# Fitting an antibody to the helical face of a putative glutaredoxin

A protein surface that mixes hydrophobic side chains with charged and polar ones poses a double problem. A binder gains by covering the greasy parts, but it pays for any polar group that it strips of water and leaves without a partner. The target here, a putative glutaredoxin protein, presented such a surface to an antibody Fv.

Target sequence: MGIHVLVRTTPPCGYCVKTKALLDMKGLAYTTEDHETPERVEAFKNAGHRSFPRVFIDDELIGGFDELQAHLQDKSSGDDDF

Starting antibody: VH: QVQLQESGPGLVKPSETLSLTCTVSGFYARDNFLHWVRQAPGKGLEWLGVILGTTNTYYNTPFTSRLTISVDTSKNQFSLKLSSVTAADTAVYYCAREKQTYFDHWGQGTLVTVSS VL: EIVLTQSPDFQSVTPKEKVTITCRASQSVGSYLHWYQQKPDQSPKLLIKHASTLQSGIPSRFSGSGSGTDFTLTINSLEAEDAATYYCQQDLSLELTFGQGTKLEIK

A model of the two together, with the target as the first chain:
């Protein structure tokens, strides 16, 4: 499973931090691409992305933190009350 | 059922360390993002910090030098230690679970009074 | 730090009236803003998540709107049980912040 995350660390992005933490907690390997300059952010927008992070699994965009959490819930124990 | 319950001493002397434990059930502490929030009497809610899983912690800036949050996986508990307390730290302390960025479950809260 | 400023701080309201509470963020939080209700001596309770999504089990008289910096919680046809303090909370930043609270009392 190839996981790649488009992130911003300058300034810090809270959902980017949570996404990395979630992947680390699950023991999943991932790569990141940081978008630290206005030029990189513009390229990010021109690719049609509207928010950080962007999570790709096997080159397929699944979304951000919420979508990753839901995706991993299908593979492991969930956070549901039931 | 998902439950969180705070416990610890209700009175702490100034300059000592406030120590609280949150016992959780219905989920594993190590698999969740768990927060401490407090509320001084008659005041609003104040976020203190979070533990993401077992060791990854982030604290509200005014508390970074005094606050420690940790998890005991064997007891399914997470804890708060706040050092060098003053009367300003008198509050009801809540533990809370994050689900999809919001707090879906809260403990009932425990009042801690800092009194000389 | 993202500061959330609520208005009003306090409001005395009549049952069946429409009540509007605002939350203004010092910088854009997108839709990452949530509303909580807290009754005396109780823990906060989630009402609205992600600016406008009603939490399961919450009466439909509650609604939320807004994005960016300006957000509104609306109670259509207020009921006596709605007397409480209401808080907005943002989580765009990892350092979470709450608004100062809006207390509603019944006349």
């Amino acid at each position: 499973m190839g996981i790649h995350v488009l992130v911003r660390t300058t300034p810090p992005c809270g959902y980017c931090v949570k996404t990395k933490a979630l992947l680390d907690m699950k023991g999943l390997a991932y790569t990141t691409e940081d978008h630290e300059t206005p030029e990189r952010v513009e390229a990010f927008k021109n690719a049609g992305h509207r928010s950080f992070p962007r999570v790709f699994i096997d080159d397929e965009l699944i979304g951000g933190f919420d979508e990753l959490q839901a995706h991993l819930q299908d593979k492991s124990s969930g956070d549901d009350d039931f | 059922q998902v439950q969180l319950q705070e416990s610890g001493p209700g009175l702490v002397k100034p300059s000592e360390t406030l120590s609280l434990t949150c016992t959780v059930s219905g989920f594993y502490a190590r698999d969740n993002f768990l927060h401490w929030v407090r509320q001084a009497p008659g005041k609003g809610l104040e976020w203190l910090g979070v533990i993401l899983g077992t060791t990854n912690t982030y604290y509200n800036t005014p508390f970074t030098s005094r606050l420690t949050i940790s998890v005991d996986t064997s007891k399914n508990q997470f804890s708060l230690k706040l050092s060098s307390v003053t009367a300003a730290d008198t509050a009801v302390y809540y533990c809370a679970r994050e689900k999809q960025t919001y707090f879906d479950h809260w403990g009932q809260g425990t009042l801690v009074t800092v009194s000389s | 730090e993202i500061v959330l400023t609520q208005s009003p701080d306090f409001q005395s309201v009549t049952p069946k009236e429409k009540v509007t509470i605002t939350c203004r963020a010092s910088q854009s939080v997108g839709s990452y803003l949530h509303w909580y209700q807290q009754k005396p001596d109780q823990s906060p309770k989630l009402l609205i998540k992600h600016a406008s999504t009603l939490q399961s089990g919450i009466p439909s008289r509650f609604s939320g709107s807004g994005s960016g910096t300006d957000f509104t919680l609306t109670i259509n046809s207020l009921e006596a049980e709605d007397a409480a303090t209401y808080y907005c909370q943002q989580d765009l930043s990892l350092e979470l912040t709450f608004g100062q609270g809006t207390k509603l009392e019944i006349k």

Antibody residues are labelled VH or VL, and numbering runs sequentially along each chain instead of following an antibody scheme. All structures and binding changes were computed by a model, not measured.

The site was mostly helical, with target V17, A21, L22, M25 and F65 offering hydrophobic surface and target Y15, K18, D66 and Q69 carrying polar or charged groups. A script chose each swap and applied it to the working design, meaning the best design up to that point, against which the mutant was then compared.

## 1. VL D91K

VL D91, in CDR-L3, formed a hydrogen bond with target Y15. According to the prediction, D91K made the antibody far worse at holding the target.

The model could not place the mutant reliably, so there were no new contacts to read. A carboxylate can accept a hydrogen bond from a tyrosine hydroxyl, whereas a charged lysine cannot, and a positive charge near target K18 may have added repulsion. The aspartate stayed.

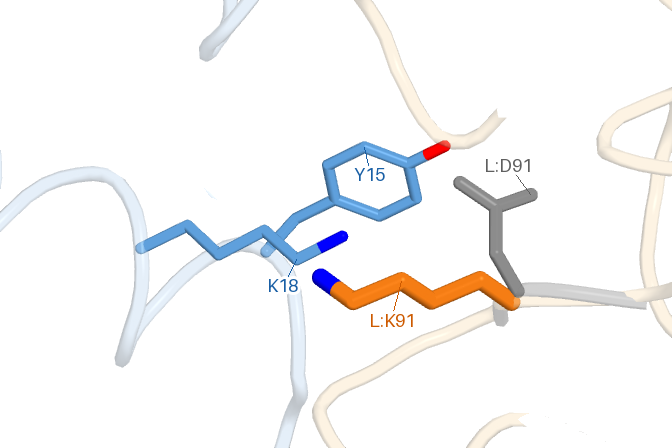
VL D91K is overlaid on the working design's pose beside target Y15 and K18, with the old side chain gray, the new one orange and target residues blue. Dashes in these pictures mark polar contacts in a single prediction; some don't hold up in repeat predictions, and the text doesn't count them.

## 2. VH T101S

VH T101, in CDR-H3, lay against target Y15 and hydrogen-bonded to it. In this antibody, T101S was predicted to boost binding, and the swap entered the working design.

Serine kept both interactions and added a hydrogen bond to target D66. Next door, VH Q100 gained hydrogen bonds to the backbone of target D66 and, through its own backbone, to target Q69. Serine is threonine without the methyl group, so shedding that bulk probably let the loop settle into better bonding geometry.

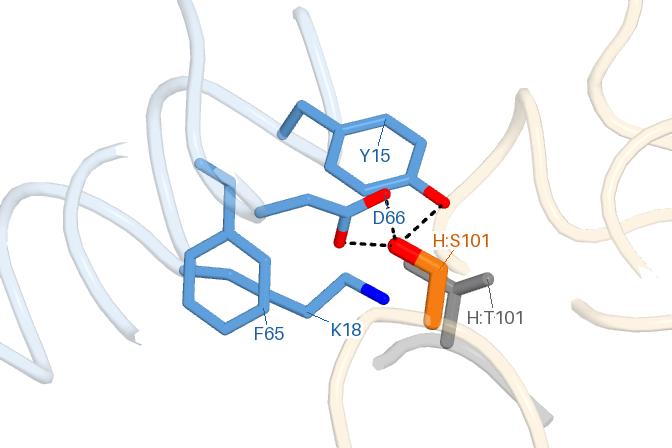
VH T101S is shown with target Y15, K18, F65 and D66.

## 3. VH F33R

VH F33, in CDR-H1, nestled among target K18, A21, L22, M25 and F65. The F33R mutant was computed to be a much weaker binder than the working design and was dropped.

No trustworthy bound arrangement emerged. The likely trouble was that a strongly hydrated cation had replaced a ring fitted to a largely hydrophobic patch, where the charged neighbour, target K18, was also positive.

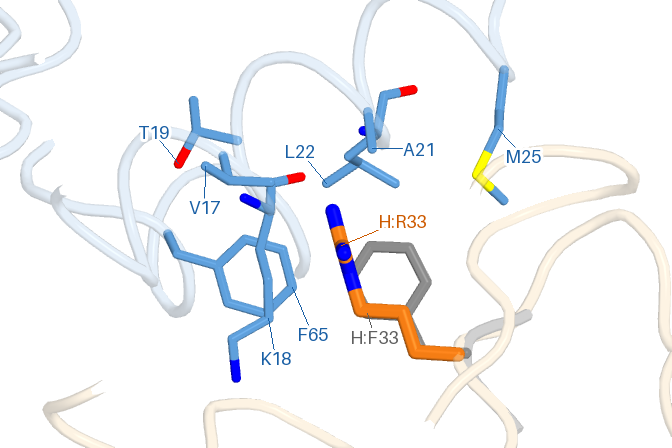
VH F33R is overlaid on the working design's pose among target V17, K18, T19, A21, L22, M25 and F65.

## 4. VH E98Q

VH E98, in CDR-H3, made a salt bridge with target K18. Predicted binding under E98Q was impaired, so the glutamate was retained.

Glutamine only grazed target Y15, K18 and F65. VH S101 also lost its hydrogen bonds to target Y15 and D66, and VH Q100 lost its bond to the target D66 backbone. Because glutamine is nearly the size of glutamate, the result pointed to charge: the salt bridge probably both attracted the target and positioned the loop.

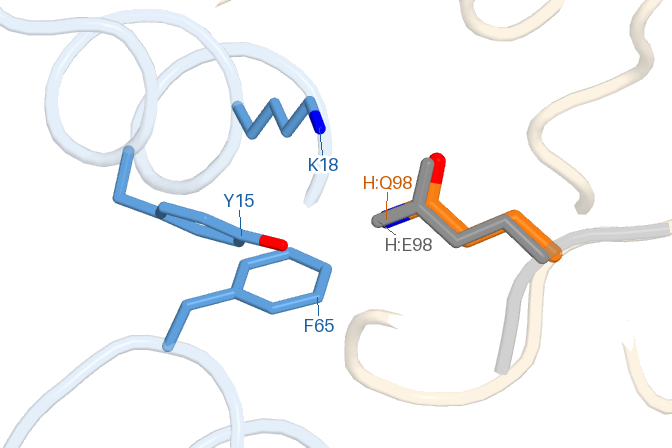
VH E98Q is shown with target Y15, K18 and F65.

## 5. VH Q100K

VH Q100, in CDR-H3, hydrogen-bonded to the backbone of target D66, while its own backbone bonded to target Q69. With Q100K in place, the antibody appeared to match the working design in modelled binding, and the swap was not adopted.

Lysine kept only the bond to target Q69, which needs no particular side chain. The bond to target D66 was apparently worth little alone, or its loss was offset by lysine's attraction to that acidic residue.

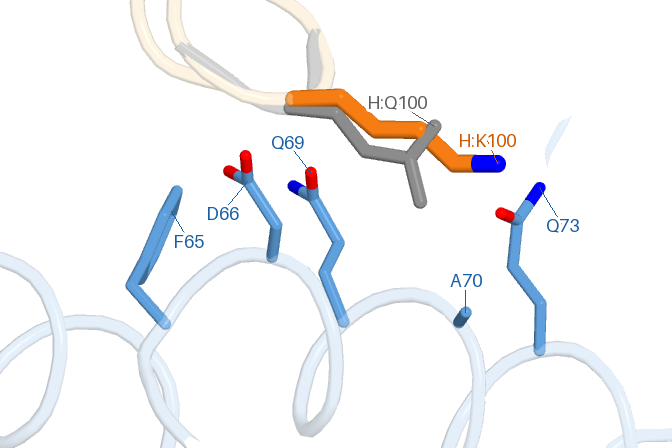
VH Q100K is shown with target F65, D66, Q69, A70 and Q73.

## 6. VH F33I

The ring of VH F33 contacted target K18, A21, L22, M25 and F65. Against the working design, the predicted outcome for F33I was a loss, and phenylalanine stayed.

Isoleucine held on to target F65 alone, and a new contact between VH N56 and target A21 did not make up the difference. Being hydrophobic was evidently not enough, since a short, branched side chain seemed unable to span the surface that a flat ring covered.

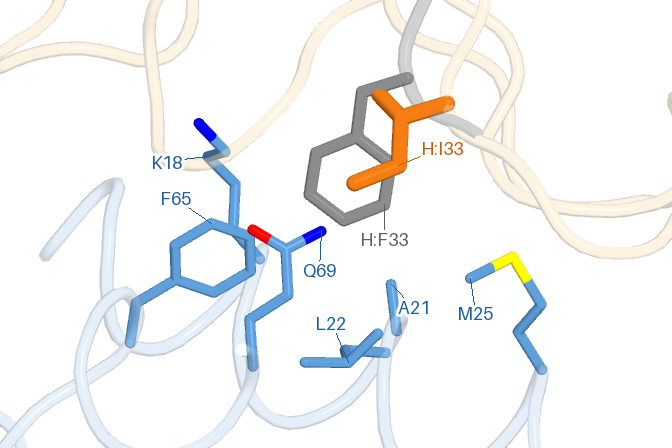
VH F33I is shown with target K18, A21, L22, M25, F65 and Q69.

## 7. VH R30M

VH R30, in CDR-H1, made only glancing contact with target M25. According to the prediction, R30M left the antibody worse at holding the target, and it was discarded.

Methionine engaged target M25 no more closely, and VH Q100 lost its bond to the target D66 backbone. That bond had vanished in Q100K without a net penalty, so the contacts did not clearly explain this result.

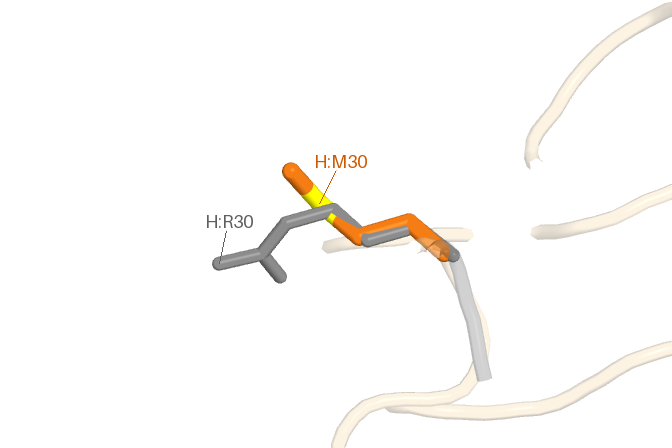
VH R30M is shown with no target residue near enough to draw.

## 8. VL L92F

VL L92, in CDR-L3, brushed target Y15. In this antibody, L92F did not appreciably alter computed binding, and leucine remained.

Phenylalanine also merely brushed the tyrosine, while VL L94 lost contact with target G14. Aromatic rings need a suitable distance and angle to stack, which this position apparently did not provide.

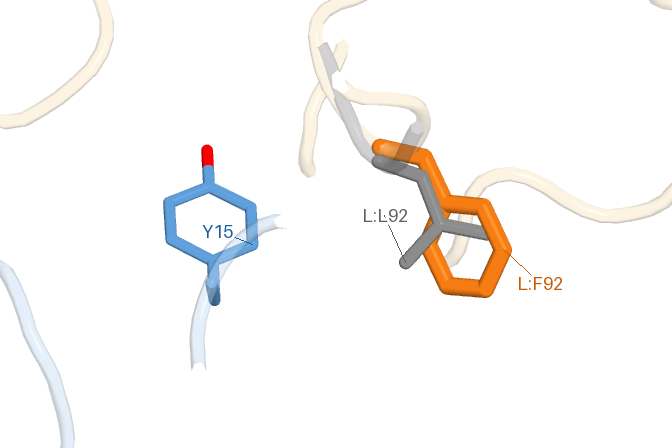
VL L92F is shown with target Y15.

## 9. VH F33W

VH F33 still sat against target K18, A21, L22, M25 and F65. The F33W mutant was predicted to bind far more weakly than the working design and was set aside.

The model found no dependable placement for it. Tryptophan is aromatic too, but its larger ring system may not have fitted. Taken with the arginine and isoleucine mutants, this suggested a patch that selected for size and shape as well as hydrophobicity.

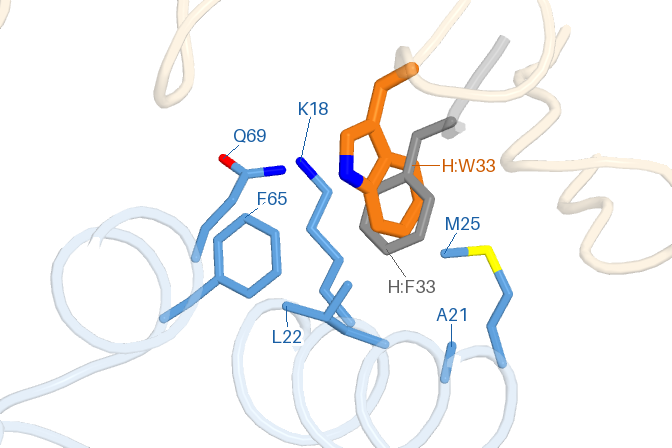
VH F33W is overlaid on the working design's pose among target K18, A21, L22, M25, F65 and Q69.

## 10. VH Y58M

VH Y58, in CDR-H2, rested on target V17. Modelled binding under Y58M was impaired, so tyrosine was kept.

Methionine made no lasting contact with the target, and the bond from VH Q100 to the target D66 backbone disappeared. A broad, rigid ring probably covered the valine more reliably than a thin, flexible chain could.

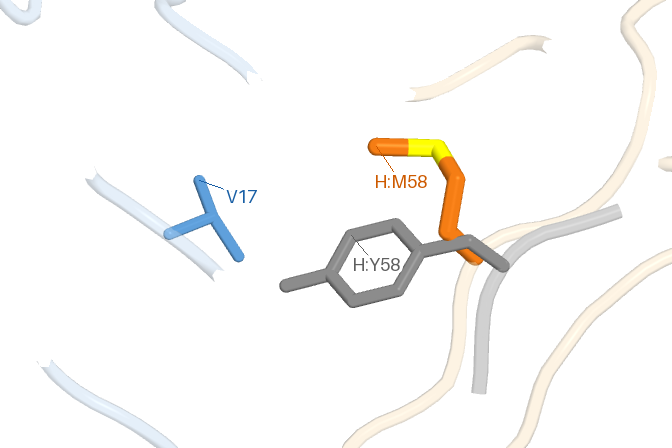
VH Y58M is shown with target V17.

## 11. VL L94Y

VL L94, in CDR-L3, fitted against target G14, V17 and K18. With L94Y in place, the antibody was predicted to underperform the working design by a wide margin, and leucine stayed.

Tyrosine lay against target P12 and G14, leaving target V17 and K18. VL L92 gained contact with target Y15, but VL D91 lost its hydrogen bond there. The longer side chain probably could not occupy leucine's niche and disturbed the loop around it.

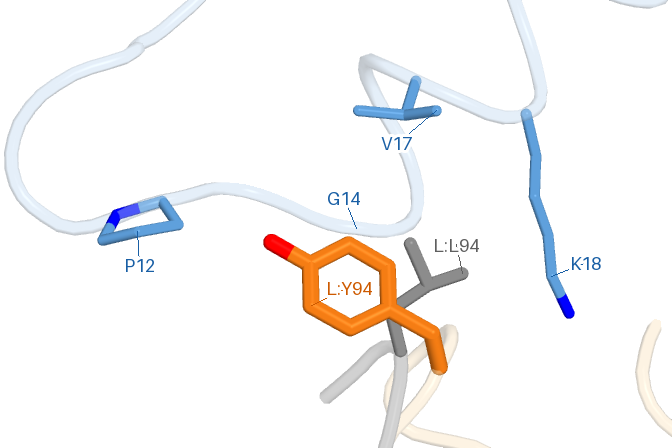
VL L94Y is shown with target P12, G14, V17 and K18.

## 12. VH R97N

VH R97, at the base of CDR-H3, formed a salt bridge with D81 in the target's acidic tail. The computed outcome for R97N, relative to the working design, was a loss, and arginine was retained.

Asparagine found no steady partner on the target. Also gone were the VH V2 contact with target D81, the backbone bond between VH G26 and target F82, and the VH Q100 bond to target D66. A short, neutral side chain presumably could not hold the tail nearby.

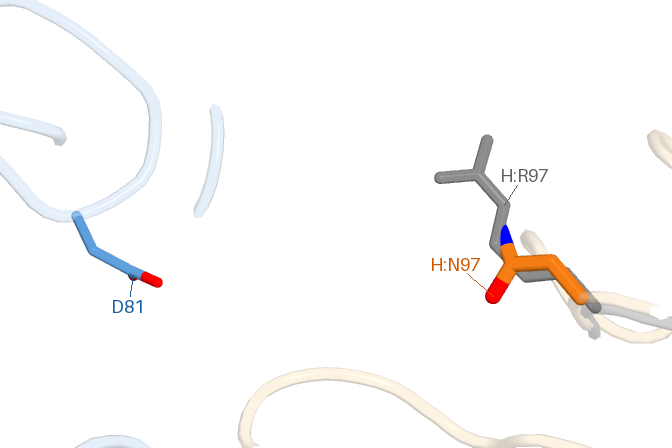
VH R97N is shown with target D81.

## 13. VH G53D

VH G53, in CDR-H2, was just within reach of target M25. According to the prediction, G53D weakened the antibody's hold on the target, so glycine stayed.

Aspartate made no consistent target contact, which left the cause uncertain. A charge may have been unwelcome beside the hydrophobic patch, or the loop may have needed glycine's backbone freedom.

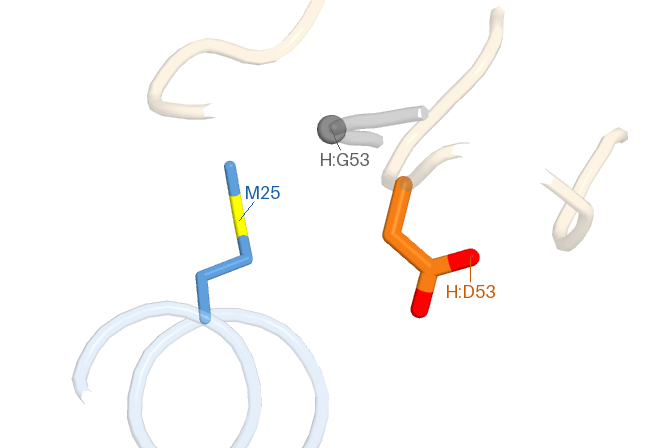
VH G53D is shown with target M25.

## 14. VH K99Y

VH K99, in CDR-H3, only skimmed target Q69. In this antibody, K99Y boosted predicted binding, and it joined VH T101S in the working design.

Tyrosine settled against target Q69, probably because a flat ring offers a glutamine more surface than a mobile lysine does. The gain came even though VH V2 and VH G26 let go of the target's tail and VH F33 lost contact with target A21, suggesting that those interactions were dispensable.

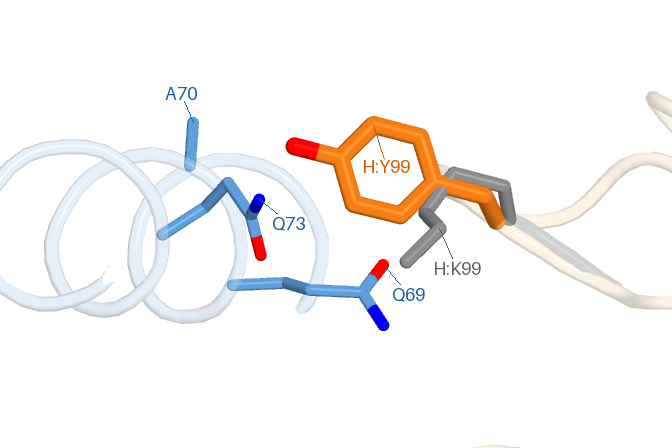
VH K99Y is shown with target Q69, A70 and Q73.

## 15. VH Y28R

VH Y28, in CDR-H1, had no persistent contact with the target. The Y28R mutant was essentially no different from the working design in predicted binding and was not carried forward.

Arginine did not engage the target either. A position outside the interface can plausibly absorb even a large change in chemistry.

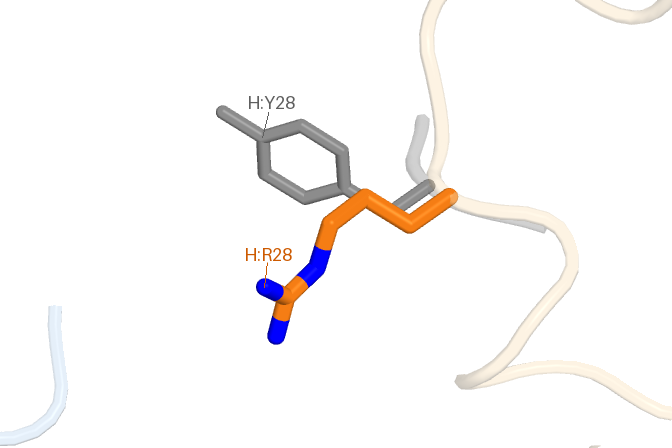
VH Y28R is shown with no target residue near enough to draw.

## 16. VH D31L

VH D31, in CDR-H1, lightly touched target M25. Computed binding under D31L was preserved at about the same level, leaving the working design unchanged.

Leucine made closer contact with target M25, and VH Y28 came to lie against target D81. These additions brought no clear benefit, perhaps because contacts at an exposed rim bury little surface.

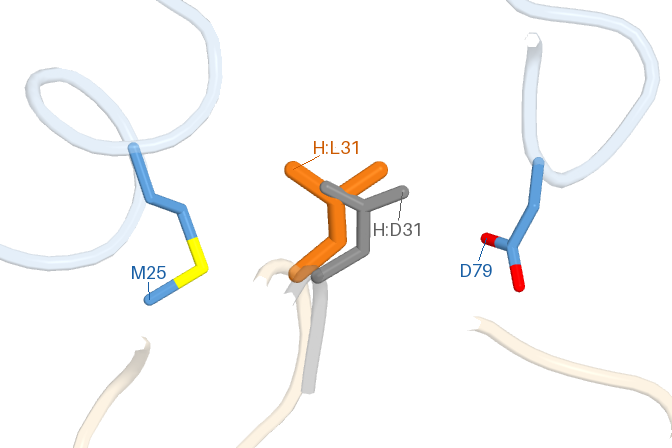
VH D31L is shown with target M25 and D79.

## 17. VH N56L

VH N56, in CDR-H2, had marginal contact with target A21. With N56L in place, the antibody appeared to match the working design in predicted binding, and asparagine remained.

Leucine only grazed target V17 and A21, while VH F33 lost contact with target L22. The added hydrophobic group was probably too far out to be usefully buried.

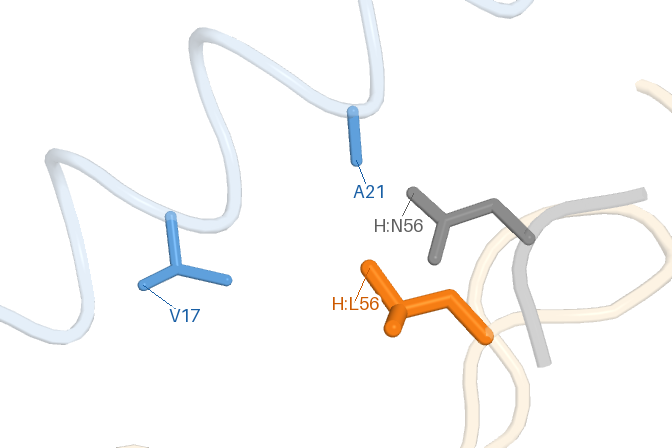
VH N56L is shown with target V17 and A21.

## The resulting design

The best design overall was VH K99Y + VH T101S. It was predicted to bind far better than the starting antibody, with moderate confidence in the modelled interface.

Final antibody: VH: QVQLQESGPGLVKPSETLSLTCTVSGFYARDNFLHWVRQAPGKGLEWLGVILGTTNTYYNTPFTSRLTISVDTSKNQFSLKLSSVTAADTAVYYCAREYQSYFDHWGQGTLVTVSS VL: EIVLTQSPDFQSVTPKEKVTITCRASQSVGSYLHWYQQKPDQSPKLLIKHASTLQSGIPSRFSGSGSGTDFTLTINSLEAEDAATYYCQQDLSLELTFGQGTKLEIK

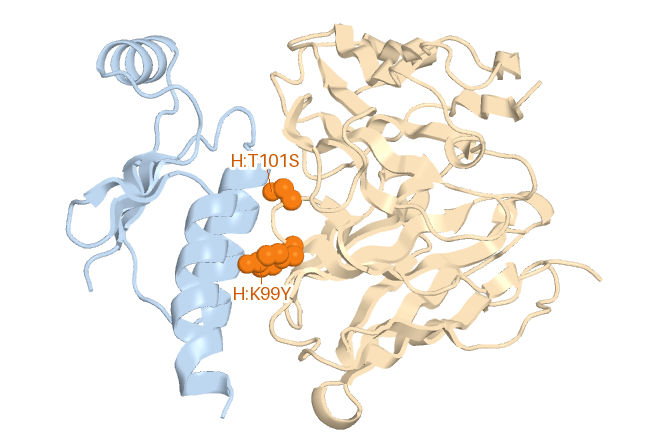
The whole final complex is shown with the target pale blue, the antibody pale orange and the side chains changed by VH K99Y + VH T101S as orange spheres.

## What this target wants from a binder

The predictions favored closely fitted hydrophobic side chains on the helices: phenylalanine at VH 33 against target K18, L22, M25 and F65, and leucine at VL 94 against target G14, V17 and K18. They also favored a tyrosine ring at VH 58 over target V17 and at VH 99 against target Q69.

Among polar groups, they favored an acid at VH 98 for target K18, a hydrogen-bond acceptor at VL 91 for target Y15, and a small hydroxyl side chain at VH 101 linking target Y15 and D66. Arginine was preferred to asparagine at VH 97, although its salt bridge to the tail was not among the final contacts. VH L52 on target A21, VL Y32 on target Y15 and VL H50 bonded to target D66 also belonged to the final interface but were never varied.

The predictions argued most strongly against enlarging VH 33 or VL 94 and against placing a positive charge at VH 33 or VL 91. They also disfavored neutralizing VH 98, trading the rings at VH 33 and VH 58 for aliphatic chains, and making the VH R30M or VH G53D swaps. Extra hydrophobic surface at the rim, at VH 31, VH 56 or VL 92, offered no predicted advantage.